# Mutating an antibody Fv against CutA

The target is the archaeal divalent-cation tolerance protein CutA.

Target sequence: MMEETDSLVQIMTTVDSLKKAEVLARRLVEERYAACSQVLGPIKSTYWWEGRVERAEEWLIIFKTLNSLVEKATLEIERRHPYKTPEIILSGPHEASEGYLKWIKQVLGSE

Starting Fv, with heavy (HC) and light (LC) chains each numbered sequentially: VH: QVQLVQSGAEVKKPGASVKVSCKAFGYTFTSYDIHWVRQAPGQGLEWVGWIDAGNGKTNYAQKFQGRVTMTRDTSISTAYMELSRLRSDDTAVYYCARTLHGPFSPGVMGYWGQGTMVTVSS VL: DIQMTQSPSSVSASVGDRVTIACRASQSIDFLLNWYQQRPGKAPQLLIYAEDDLQSGVPSRFSGSGSGTDFTLTINSLQPEDFATYYCQQYLGGSPTFGGGTKLEIK

Structure prediction before any mutation:
């Protein structure tokens, strides 16, 4: 029943190198916290720090997972993240093509 | 120029408490964590805990739960570590250390104080 | 509780030598591993963070490598100022632990 109402959620986070992004992306997928991930970068980050606007080069990771796993996935991302307060943004729930959602549920569940 | 200046050496008897201070210079104190690390004579480094200087949240090593309290005073940019019910095996140099990149490096101890010797003897 | 095991506990070497120091974690910590140098009577100093990122001002003869549980600090062409004690330290989940240290002595 929970799996039947489960939905696609994306989790986004950033890190300061491609190597770190690839390690984190692989870990979450191998451990089945996400069905897949994409690494995008380099990106130009602009942000406030100590009263100034700073710039940095970062890499964005997008995880595709189910709403039922979001809490566990977020905790694992935090645990393995090189930052104390990582950017972790949830986007969803999303509608997805029927076949894509079925595949995600098969990878992450008993279906 | 990041600098951490610690209070002077302390001699204590078993059962007493000690409070070591760590005054920060050259950066925005509330943007970083302060770690505390100790080193017994001739021994290695041992993590005691950290405090978020901005919100006051703490995380202590299990060994020190119930005996250590970390605080800070943001008006004077100073962190404190208090260790109670002292034993002879608490004799060590106690270091404070600031994280390298604030929230982006929580366990990376980039800048260290000079250390404070605490001697516990009967 | 993640245990960090360093080896060797001490090593003797000559100026100009290449030295490696090993550190093993009791579970996978990915790249969340730092190296510190401590000269006698001084506070530790950060050398390398996140496995292989060199701290500002650290000479390029220092390098780090590893993957998951097994990590190595390498010093190429040892200099007189490199005789010190070296510590690894993990920071998975924000709860650091240190290795036991490796003392590097002049031969």
């Amino acid at each position: 029943m929970m799996e039947e109402t489960d939905s696609l959620v994306q989790i986004m986070t950033t890190v300061d190198s491609l190597k770190k992004a690839e390690v984190l992306a692989r870990r979450l997928v191998e451990e089945r916290y996400a069905a897949c991930s994409q690494v995008l970068g380099p990106i130009k980050s602009t942000y406030w720090w100590e009263g100034r606007v700073e710039r940095a080069e970062e890499w964005l990771i997008i995880f595709k997972t189910l709403n039922s796993l979001v809490e566990k996935a977020t905790l694992e991302i935090e645990r393995r993240h090189p930052y104390k307060t990582p950017e972790i943004i949830l986007s969803g729930p999303h509608e997805a093509s029927e076949g894509y959602l079925k595949w995600i549920k098969q990878v992450l569940g008993s279906e | 120029q990041v600098q951490l200046v610690q209070s002077g050496a302390e001699v204590k008897k078993p059962g007493a408490s000690v409070k070591v201070s760590c005054k920060a210079f050259g950066y925005t104190f509330t943007s970083y964590d302060i770690h505390w690390v100790r080193q017994a004579p001739g021994q290695g480094l041992e993590w005691v805990g950290w405090i978020d200087a901005g919100n006051g949240k703490t995380n202590y090593a299990q060994k020190f739960q119930g005996r250590v309290t970390m605080t800070r005073d943001t008006s004077i940019s100073t962190a404190y570590m208090e260790l109670s019910r002292l034993r002879s095996d608490d004799t060590a140099v106690y270091y404070c250390a600031r994280t390298l990149h604030g929230p982006f490096s929580p366990g990376v101890m980039g800048y260290w104080g000079q250390g404070t010797m605490v001697t516990v003897s009967s | 509780d993640i245990q960090m095991t360093q080896s060797p506990s001490s090593v003797s070497a000559s100026v100009g030598d290449r030295v490696t120091i090993a550190c093993r974690a009791s579970q996978s910590i990915d790249f969340l591993l730092n190296w510190y140098q401590q000269r006698p009577g001084k506070a530790p100093q950060l050398l390398i963070y996140a496995e292989d990122d060199l701290q500002s001002g650290v000479p390029s003869r220092f390098s780090g490598s590893g993957s998951g549980t097994d990590f190595t600090l390498t010093i190429n062409s040892l200099q007189p100022e490199d005789f010190a004690t070296y510590y690894c330290q993990q920071y998975l989940g924000g709860s650091p632990t240190f290795g036991g240290g490796t003392k590097l002595e002049i031969k």

All structures and outcomes here are computed predictions rather than measurements, and real binding may differ.

## Round 1: HC T28N + HC H101V + LC A50Y

HC T28N + HC H101V + LC A50Y scores far below the starting design, which serves as the reference until a variant improves on it. In CDR-H1, HC T28 rests against target E50 and hydrogen-bonds to it through backbone and side chain. HC H101 has no consistent partner, and LC A50 only grazes target K20.

The variant cannot be placed reliably on CutA. Asparagine may fit target E50 less well, or tyrosine may crowd target K20, but their effects cannot be separated.

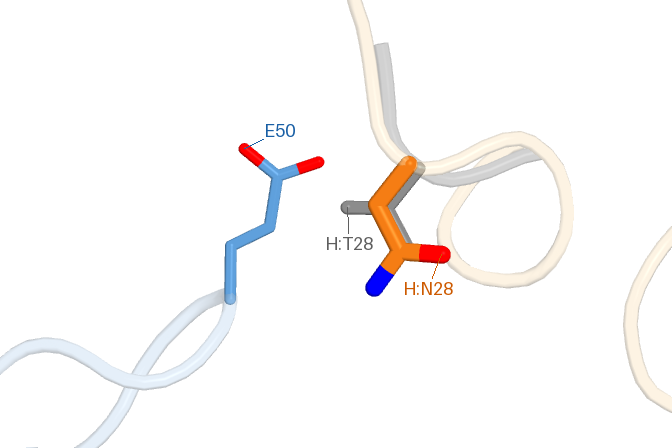
HC T28N beside target E50, with the old side chain in gray, the new one in orange and the target in blue. Throughout, dashed lines are the polar contacts of just the one model drawn; the text goes by what most predictions agree on, which may be fewer bonds.

## Round 2: HC Y27L + HC D33E + HC G102D

The predicted effect of HC Y27L + HC D33E + HC G102D is strongly negative. HC D33 packs against target K84 and forms a salt bridge with it, whereas HC Y27 and HC G102 merely brush target E50 and W49, respectively.

No dependable binding mode emerges for the variant. Glutamate keeps the charge but may carry it too far, and replacing glycine may restrict the CDR-H3 backbone. Neither idea is tested alone.

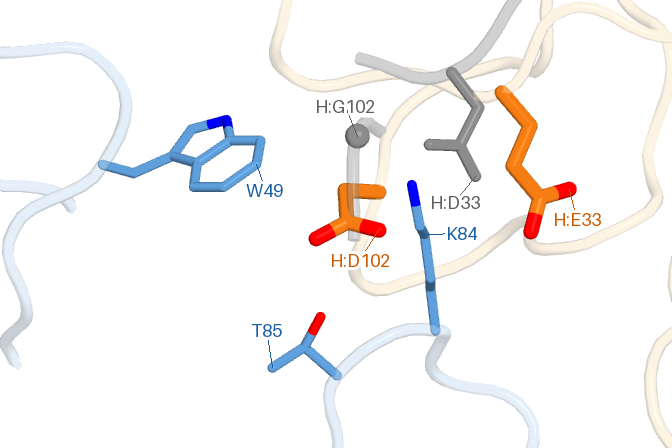
HC D33E + HC G102D near target W49, K84 and T85.

## Round 3: LC F31V

LC F31V is a poorer predicted binder than the reference. This CDR-L1 phenylalanine lies against target K20, V23 and P82, and with valine the position of the Fv becomes uncertain. Valine is also hydrophobic, but probably too short to span the nonpolar surface that the ring covers.

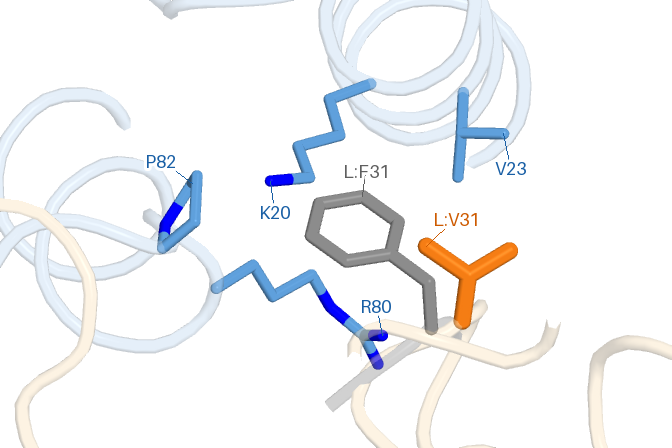
LC F31V among target K20, V23, R80 and P82.

## Round 4: LC L92W

With LC L92W, the design scores far below the reference. The CDR-L3 leucine nestles against target R79 and R80, while its neighbor LC G93 bonds to the backbone of target R79. Tryptophan gives no trustworthy complex, perhaps because its broad, rigid ring cannot fit where the chains approach so closely.

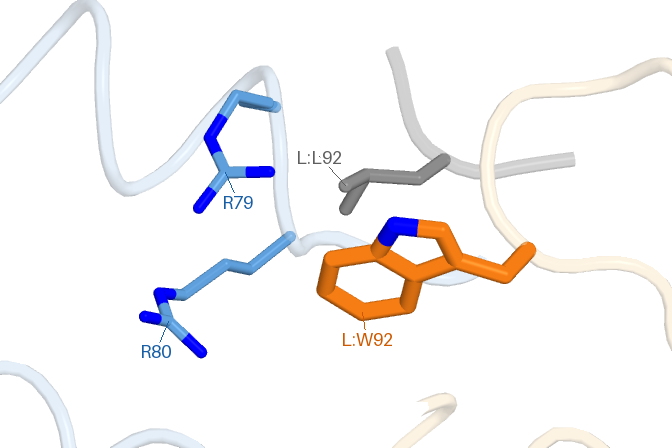
LC L92W beside target R79 and R80.

## Round 5: LC D30Y

LC D30Y has a large negative predicted effect. The CDR-L1 aspartate forms salt bridges with target R27 and R80 and packs against target V23. The variant has no well-defined placement. A likely reason is that tyrosine removes the charge complementing these helical arginines while adding considerable bulk.

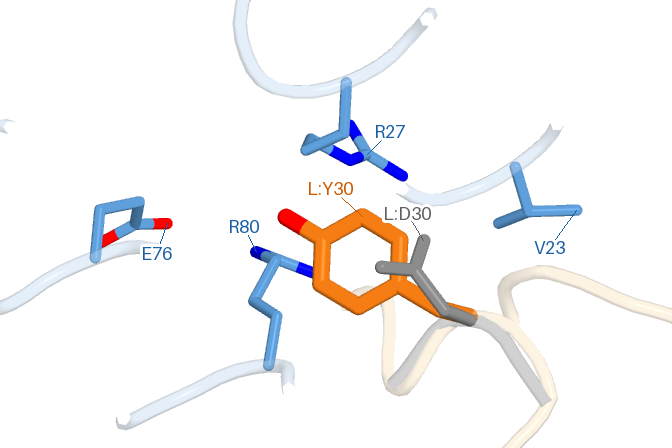
LC D30Y, laid onto the earlier design's pose, with target V23, R27, E76 and R80.

## Round 6: HC P106S

HC P106S is a much better predicted binder and becomes the reference. The CDR-H3 proline lay along target P82, Y83 and K84. Serine keeps the packing against target K84 and adds a hydrogen bond to its backbone, and elsewhere HC Y32 gains a hydrogen bond to target W49.

Proline restricts the main chain and cannot donate a hydrogen bond, so replacing it may let CDR-H3 settle against the exposed backbone of the target loop.

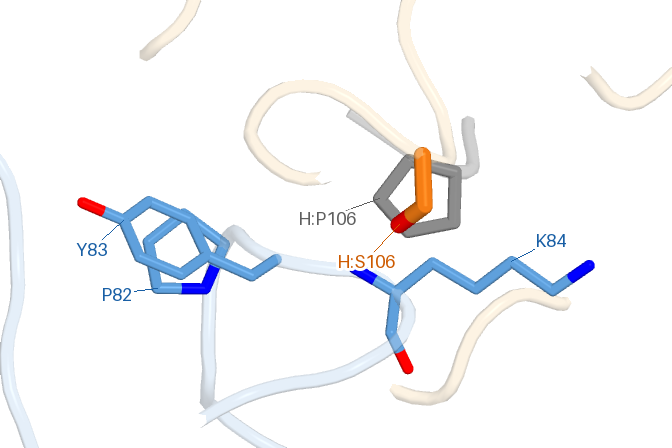
HC P106S alongside target P82, Y83 and K84.

## Round 7: HC D52S

HC D52S scores far below the new reference. From CDR-H2, HC D52 joins HC D33 in pairing with the positive charge of target K84. Serine is shorter and neutral, and the variant finds no reliable orientation. This suggests that HC D33 alone is not enough to hold the lysine.

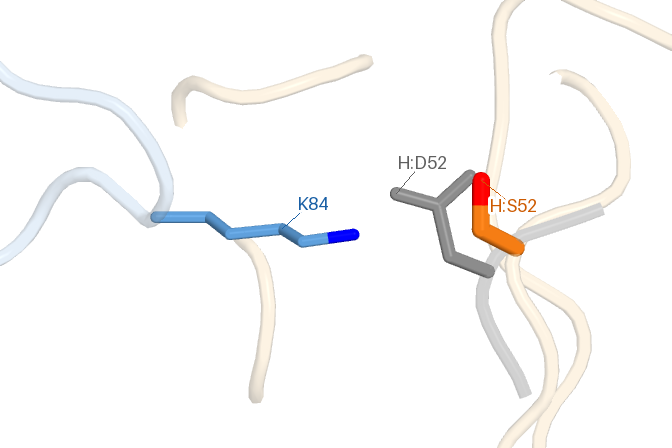
HC D52S near target K84.

## Round 8: LC D53W

LC D53W makes a much poorer predicted binder. The CDR-L2 aspartate forms a salt bridge with target K20, which tryptophan cannot do. The modelled complex is too uncertain to show new contacts, so lost charge, added bulk or both could be responsible.

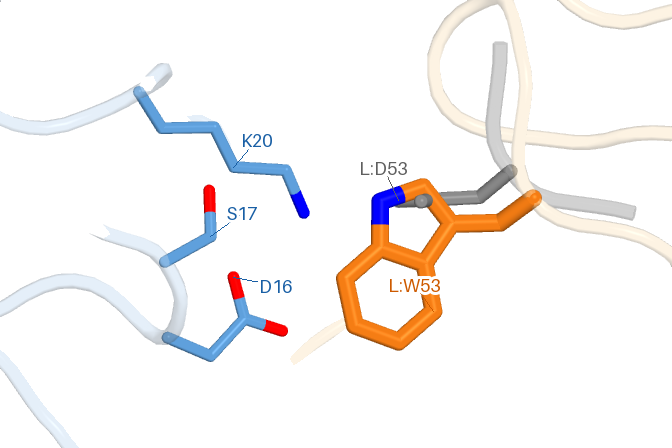
LC D53W near target D16, S17 and K20.

## Round 9: HC P103L + HC F104H + HC S105T

The predicted effect of HC P103L + HC F104H + HC S105T is positive, and all three join HC S106 in the reference. HC L103 retains the proline's packing against target W49 and its backbone bond to target K84, and adds a backbone bond to target T85. HC H104 lies against target Y47 and Y83, as phenylalanine did, and HC T105 only skims the target loop.

Farther away, target K20 gains a hydrogen bond from the LC A50 backbone and a salt bridge with LC D52. Removing proline frees a backbone NH, which may help the loops pair, but the gain belongs to the mutations as a group.

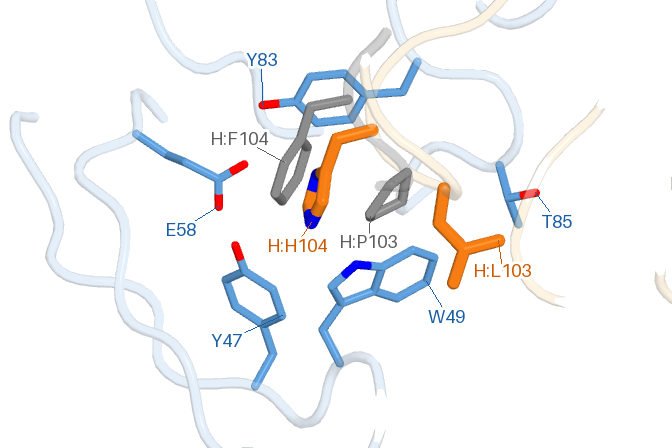
HC P103L + HC F104H with target Y47, W49, E58, Y83 and T85.

## Round 10: HC G102S + HC L103P + HC T105S

HC G102S + HC L103P + HC T105S scores level with the reference and is not adopted. The restored HC P103 still meets target W49 but lacks the backbone bonds to target K84 and T85. HC positions 102 and 105 remain at the fringe of the interface.

The contacts do not explain the tie. Those backbone bonds may be dispensable, or another mutation may offset their loss.

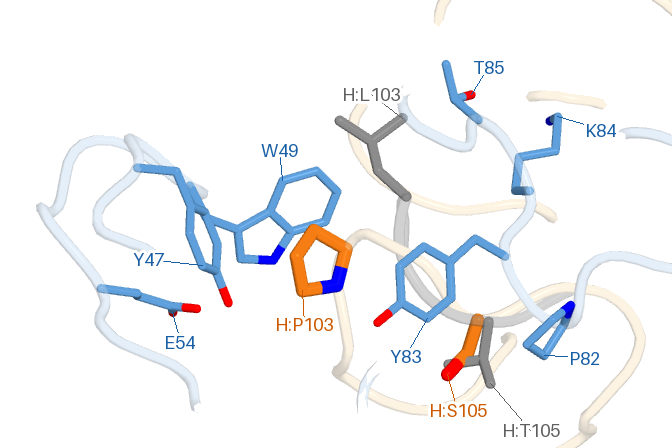
HC L103P + HC T105S near target Y47, W49, E54 and P82 through T85.

## Round 11: HC Y32K

HC Y32K scores below the reference. The CDR-H1 tyrosine both packs against and hydrogen-bonds to target W49 and E50, whereas lysine offers only a salt bridge to target E50. HC T28 also loses its hold on that glutamate, although HC S31 gains a hydrogen bond to it and HC H104 reaches target D16.

The new charge pair apparently does not repay the loss of aromatic packing and the rearrangement around it.

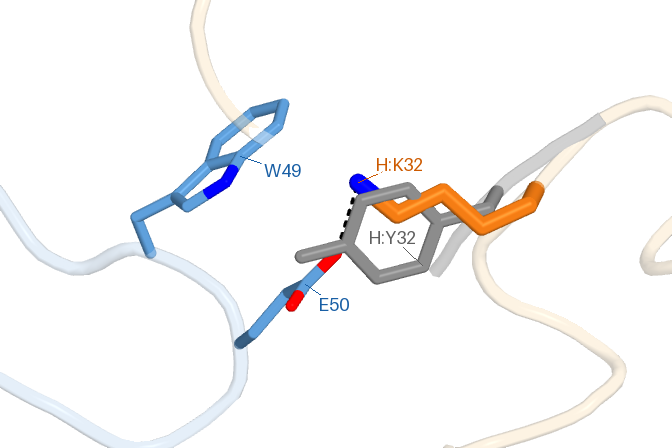
HC Y32K beside target W49 and E50.

## Round 12: LC F31Y

For LC F31Y, the predicted effect is strongly negative. Tyrosine covers target K20, V23 and P82 just as phenylalanine does, but LC A50 and LC D52 lose their bonds to target K20.

The added hydroxyl may be hard to accommodate on this largely nonpolar patch, though the contacts do not fully explain so large a drop. Together with round 3, this points to a preference for phenylalanine's size and nonpolar character.

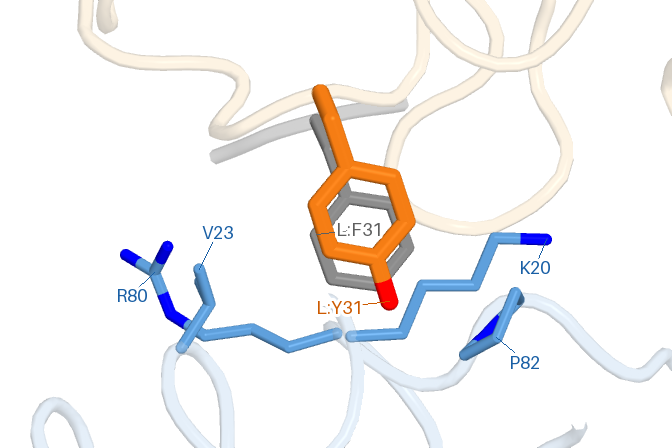
LC F31Y among target K20, V23, R80 and P82.

## Round 13: HC H104V

HC H104V is a poorer predicted binder. Histidine sits against target Y47 and Y83, while valine makes only glancing contact with target P82, Y83 and K84. The links from LC A50 and LC D52 to target K20 disappear again. Since both phenylalanine and histidine reach the tyrosines, a flat ring seems to suit this position better than a short, branched side chain.

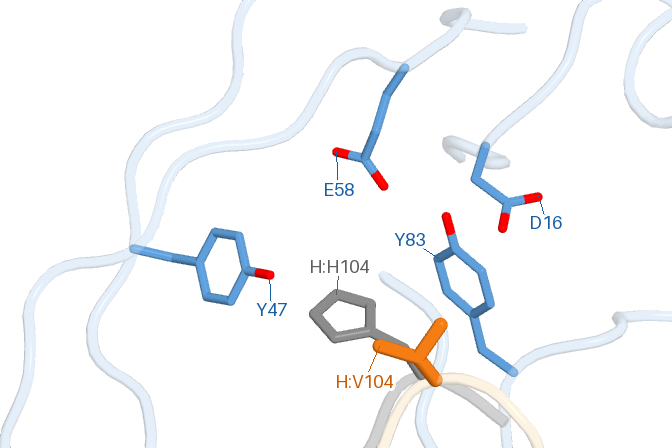
HC H104V with target D16, Y47, E58 and Y83.

## Round 14: LC D30W

LC D30W scores far below the reference. Tryptophan cannot reproduce the aspartate's salt bridges to target R27 and R80, and the prediction settles on no convincing complex. As with tyrosine in round 5, a large neutral ring appears to be a poor substitute for a small acid, even though aromatics can stack on arginine in other settings.

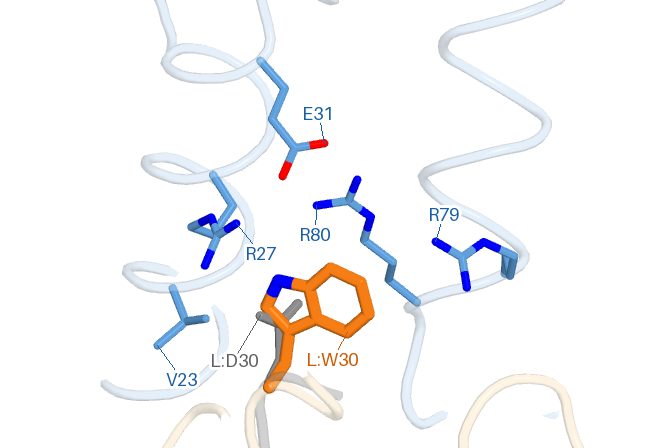
LC D30W near target V23, R27, E31, R79 and R80.

## Round 15: HC S106F

The predicted effect of HC S106F is roughly neutral, so the reference keeps serine. Here both residues pack against target K84 and form a main-chain hydrogen bond with target P82. That bond needs no particular side-chain group, which may explain why such different residues are interchangeable.

LC A50 and LC D52 lose their bonds to target K20 without evident cost, so that loss alone is unlikely to explain rounds 12 and 13.

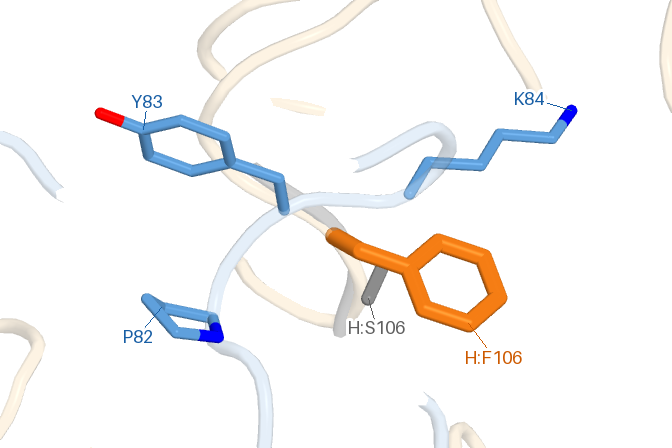
HC S106F alongside target P82, Y83 and K84.

## Round 16: HC T28V + HC T105Q + HC S106T

HC T28V + HC T105Q + HC S106T gives a poorer predicted binder. HC V28 matches threonine in shape and still packs against target E50, but the hydrogen bonds are gone. HC Q105 remains peripheral. HC T106 loses the backbone bond to target P82 and scarcely reaches target K84, and LC A50 no longer bonds to target K20.

The missing hydroxyl at HC 28 and branching near the backbone at HC 106 are both plausible causes, but neither is isolated.

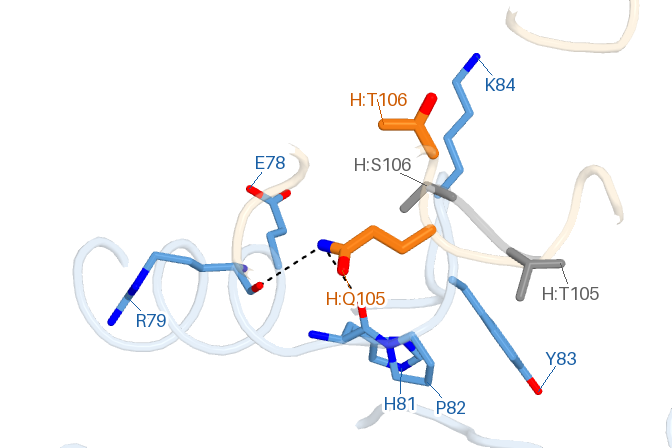
HC T105Q + HC S106T near target E78, R79 and H81 through K84.

## Round 17: HC S106K

HC S106K scores above the reference and replaces it. Lysine preserves the main-chain bond to target P82, packs along target P82, Y83 and K84, and hydrogen-bonds to the backbone of target E78, R79 and H81.

These last residues lie where a helix ends, a place where carbonyl oxygens often lack partners. Lysine probably caps them with its ammonium group, while its hydrocarbon stem recovers the packing that proline once supplied.

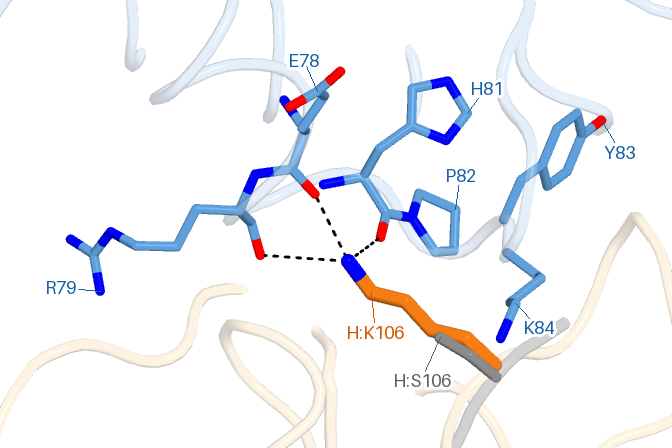
HC S106K with target E78, R79 and H81 through K84.

## Round 18: HC L103N + HC K106Y + LC F31I

HC L103N + HC K106Y + LC F31I has a large negative predicted effect, and the reference stands. HC N103 bonds to the backbone of target K84 and T85 but gives up leucine's packing against target Y47 and W49. HC Y106 still touches target Y83 and K84, without any of lysine's hydrogen bonds. LC I31 contacts target K19 and K20, leaving target V23 and P82.

HC H104 also parts from target Y47, and LC D53 loses its salt bridge to target K20. With losses this widespread, no single mutation can be blamed.

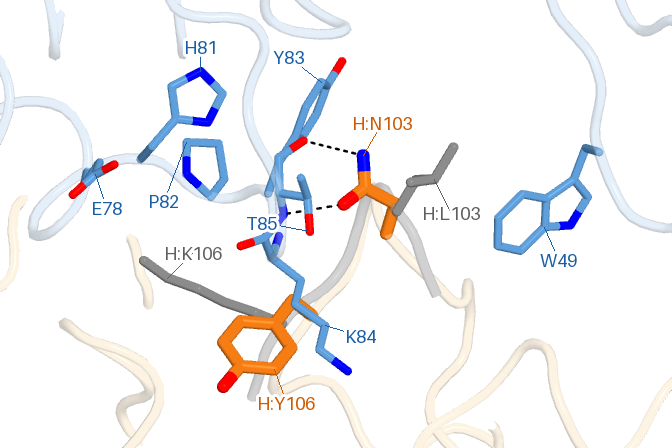
HC K106Y + HC L103N near target W49, E78 and H81 through T85.

## The final design

The best design is the reference from round 17, which scores far above the start. It carries HC P103L + HC F104H + HC S105T + HC P106K, all in CDR-H3, and its interface is predicted with confidence.

Final sequence: VH: QVQLVQSGAEVKKPGASVKVSCKAFGYTFTSYDIHWVRQAPGQGLEWVGWIDAGNGKTNYAQKFQGRVTMTRDTSISTAYMELSRLRSDDTAVYYCARTLHGLHTKGVMGYWGQGTMVTVSS VL: DIQMTQSPSSVSASVGDRVTIACRASQSIDFLLNWYQQRPGKAPQLLIYAEDDLQSGVPSRFSGSGSGTDFTLTINSLQPEDFATYYCQQYLGGSPTFGGGTKLEIK

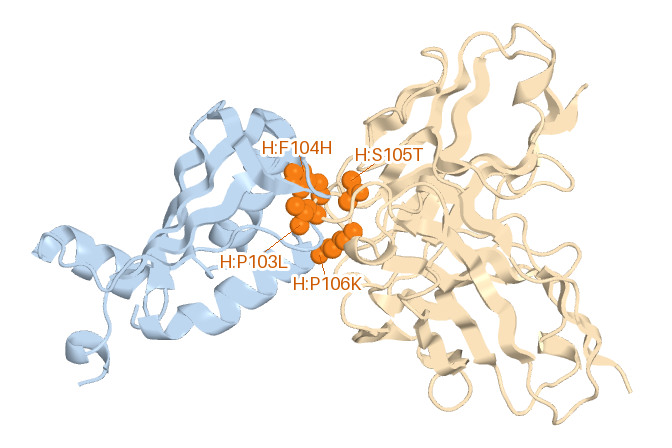
The final complex, with CutA in pale blue, the Fv in pale orange and side chains that differ from the start as orange spheres.

## What CutA wants from a binder

The predictions favor acids opposite the target's basic residues: HC D33 and HC D52 at target K84, LC D30 at target R27 and R80, and LC E51, D52 and D53 at target K19 and K20. The evidence is firmest for HC D52, LC D30 and LC D53, where single neutral replacements are very costly.

Along the target loop from H81 to T85, they favor a CDR-H3 that can bond to exposed backbone. At HC 106, serine scores far above proline, and lysine, which reaches the end of the adjoining helix, does better still. The neighboring target aromatics Y47, W49 and Y83 are best met by rings at HC 32 and HC 104, with leucine or proline tolerated at HC 103. HC T28 supplies hydrogen bonds to target E50, although its contribution is never isolated.

On the helical surface, the predictions prefer phenylalanine at LC 31 and leucine at LC 92. They argue against bulky aromatics at LC 30, 53 and 92, against valine in place of the rings at LC 31 and HC 104, and against even an added hydroxyl on LC F31.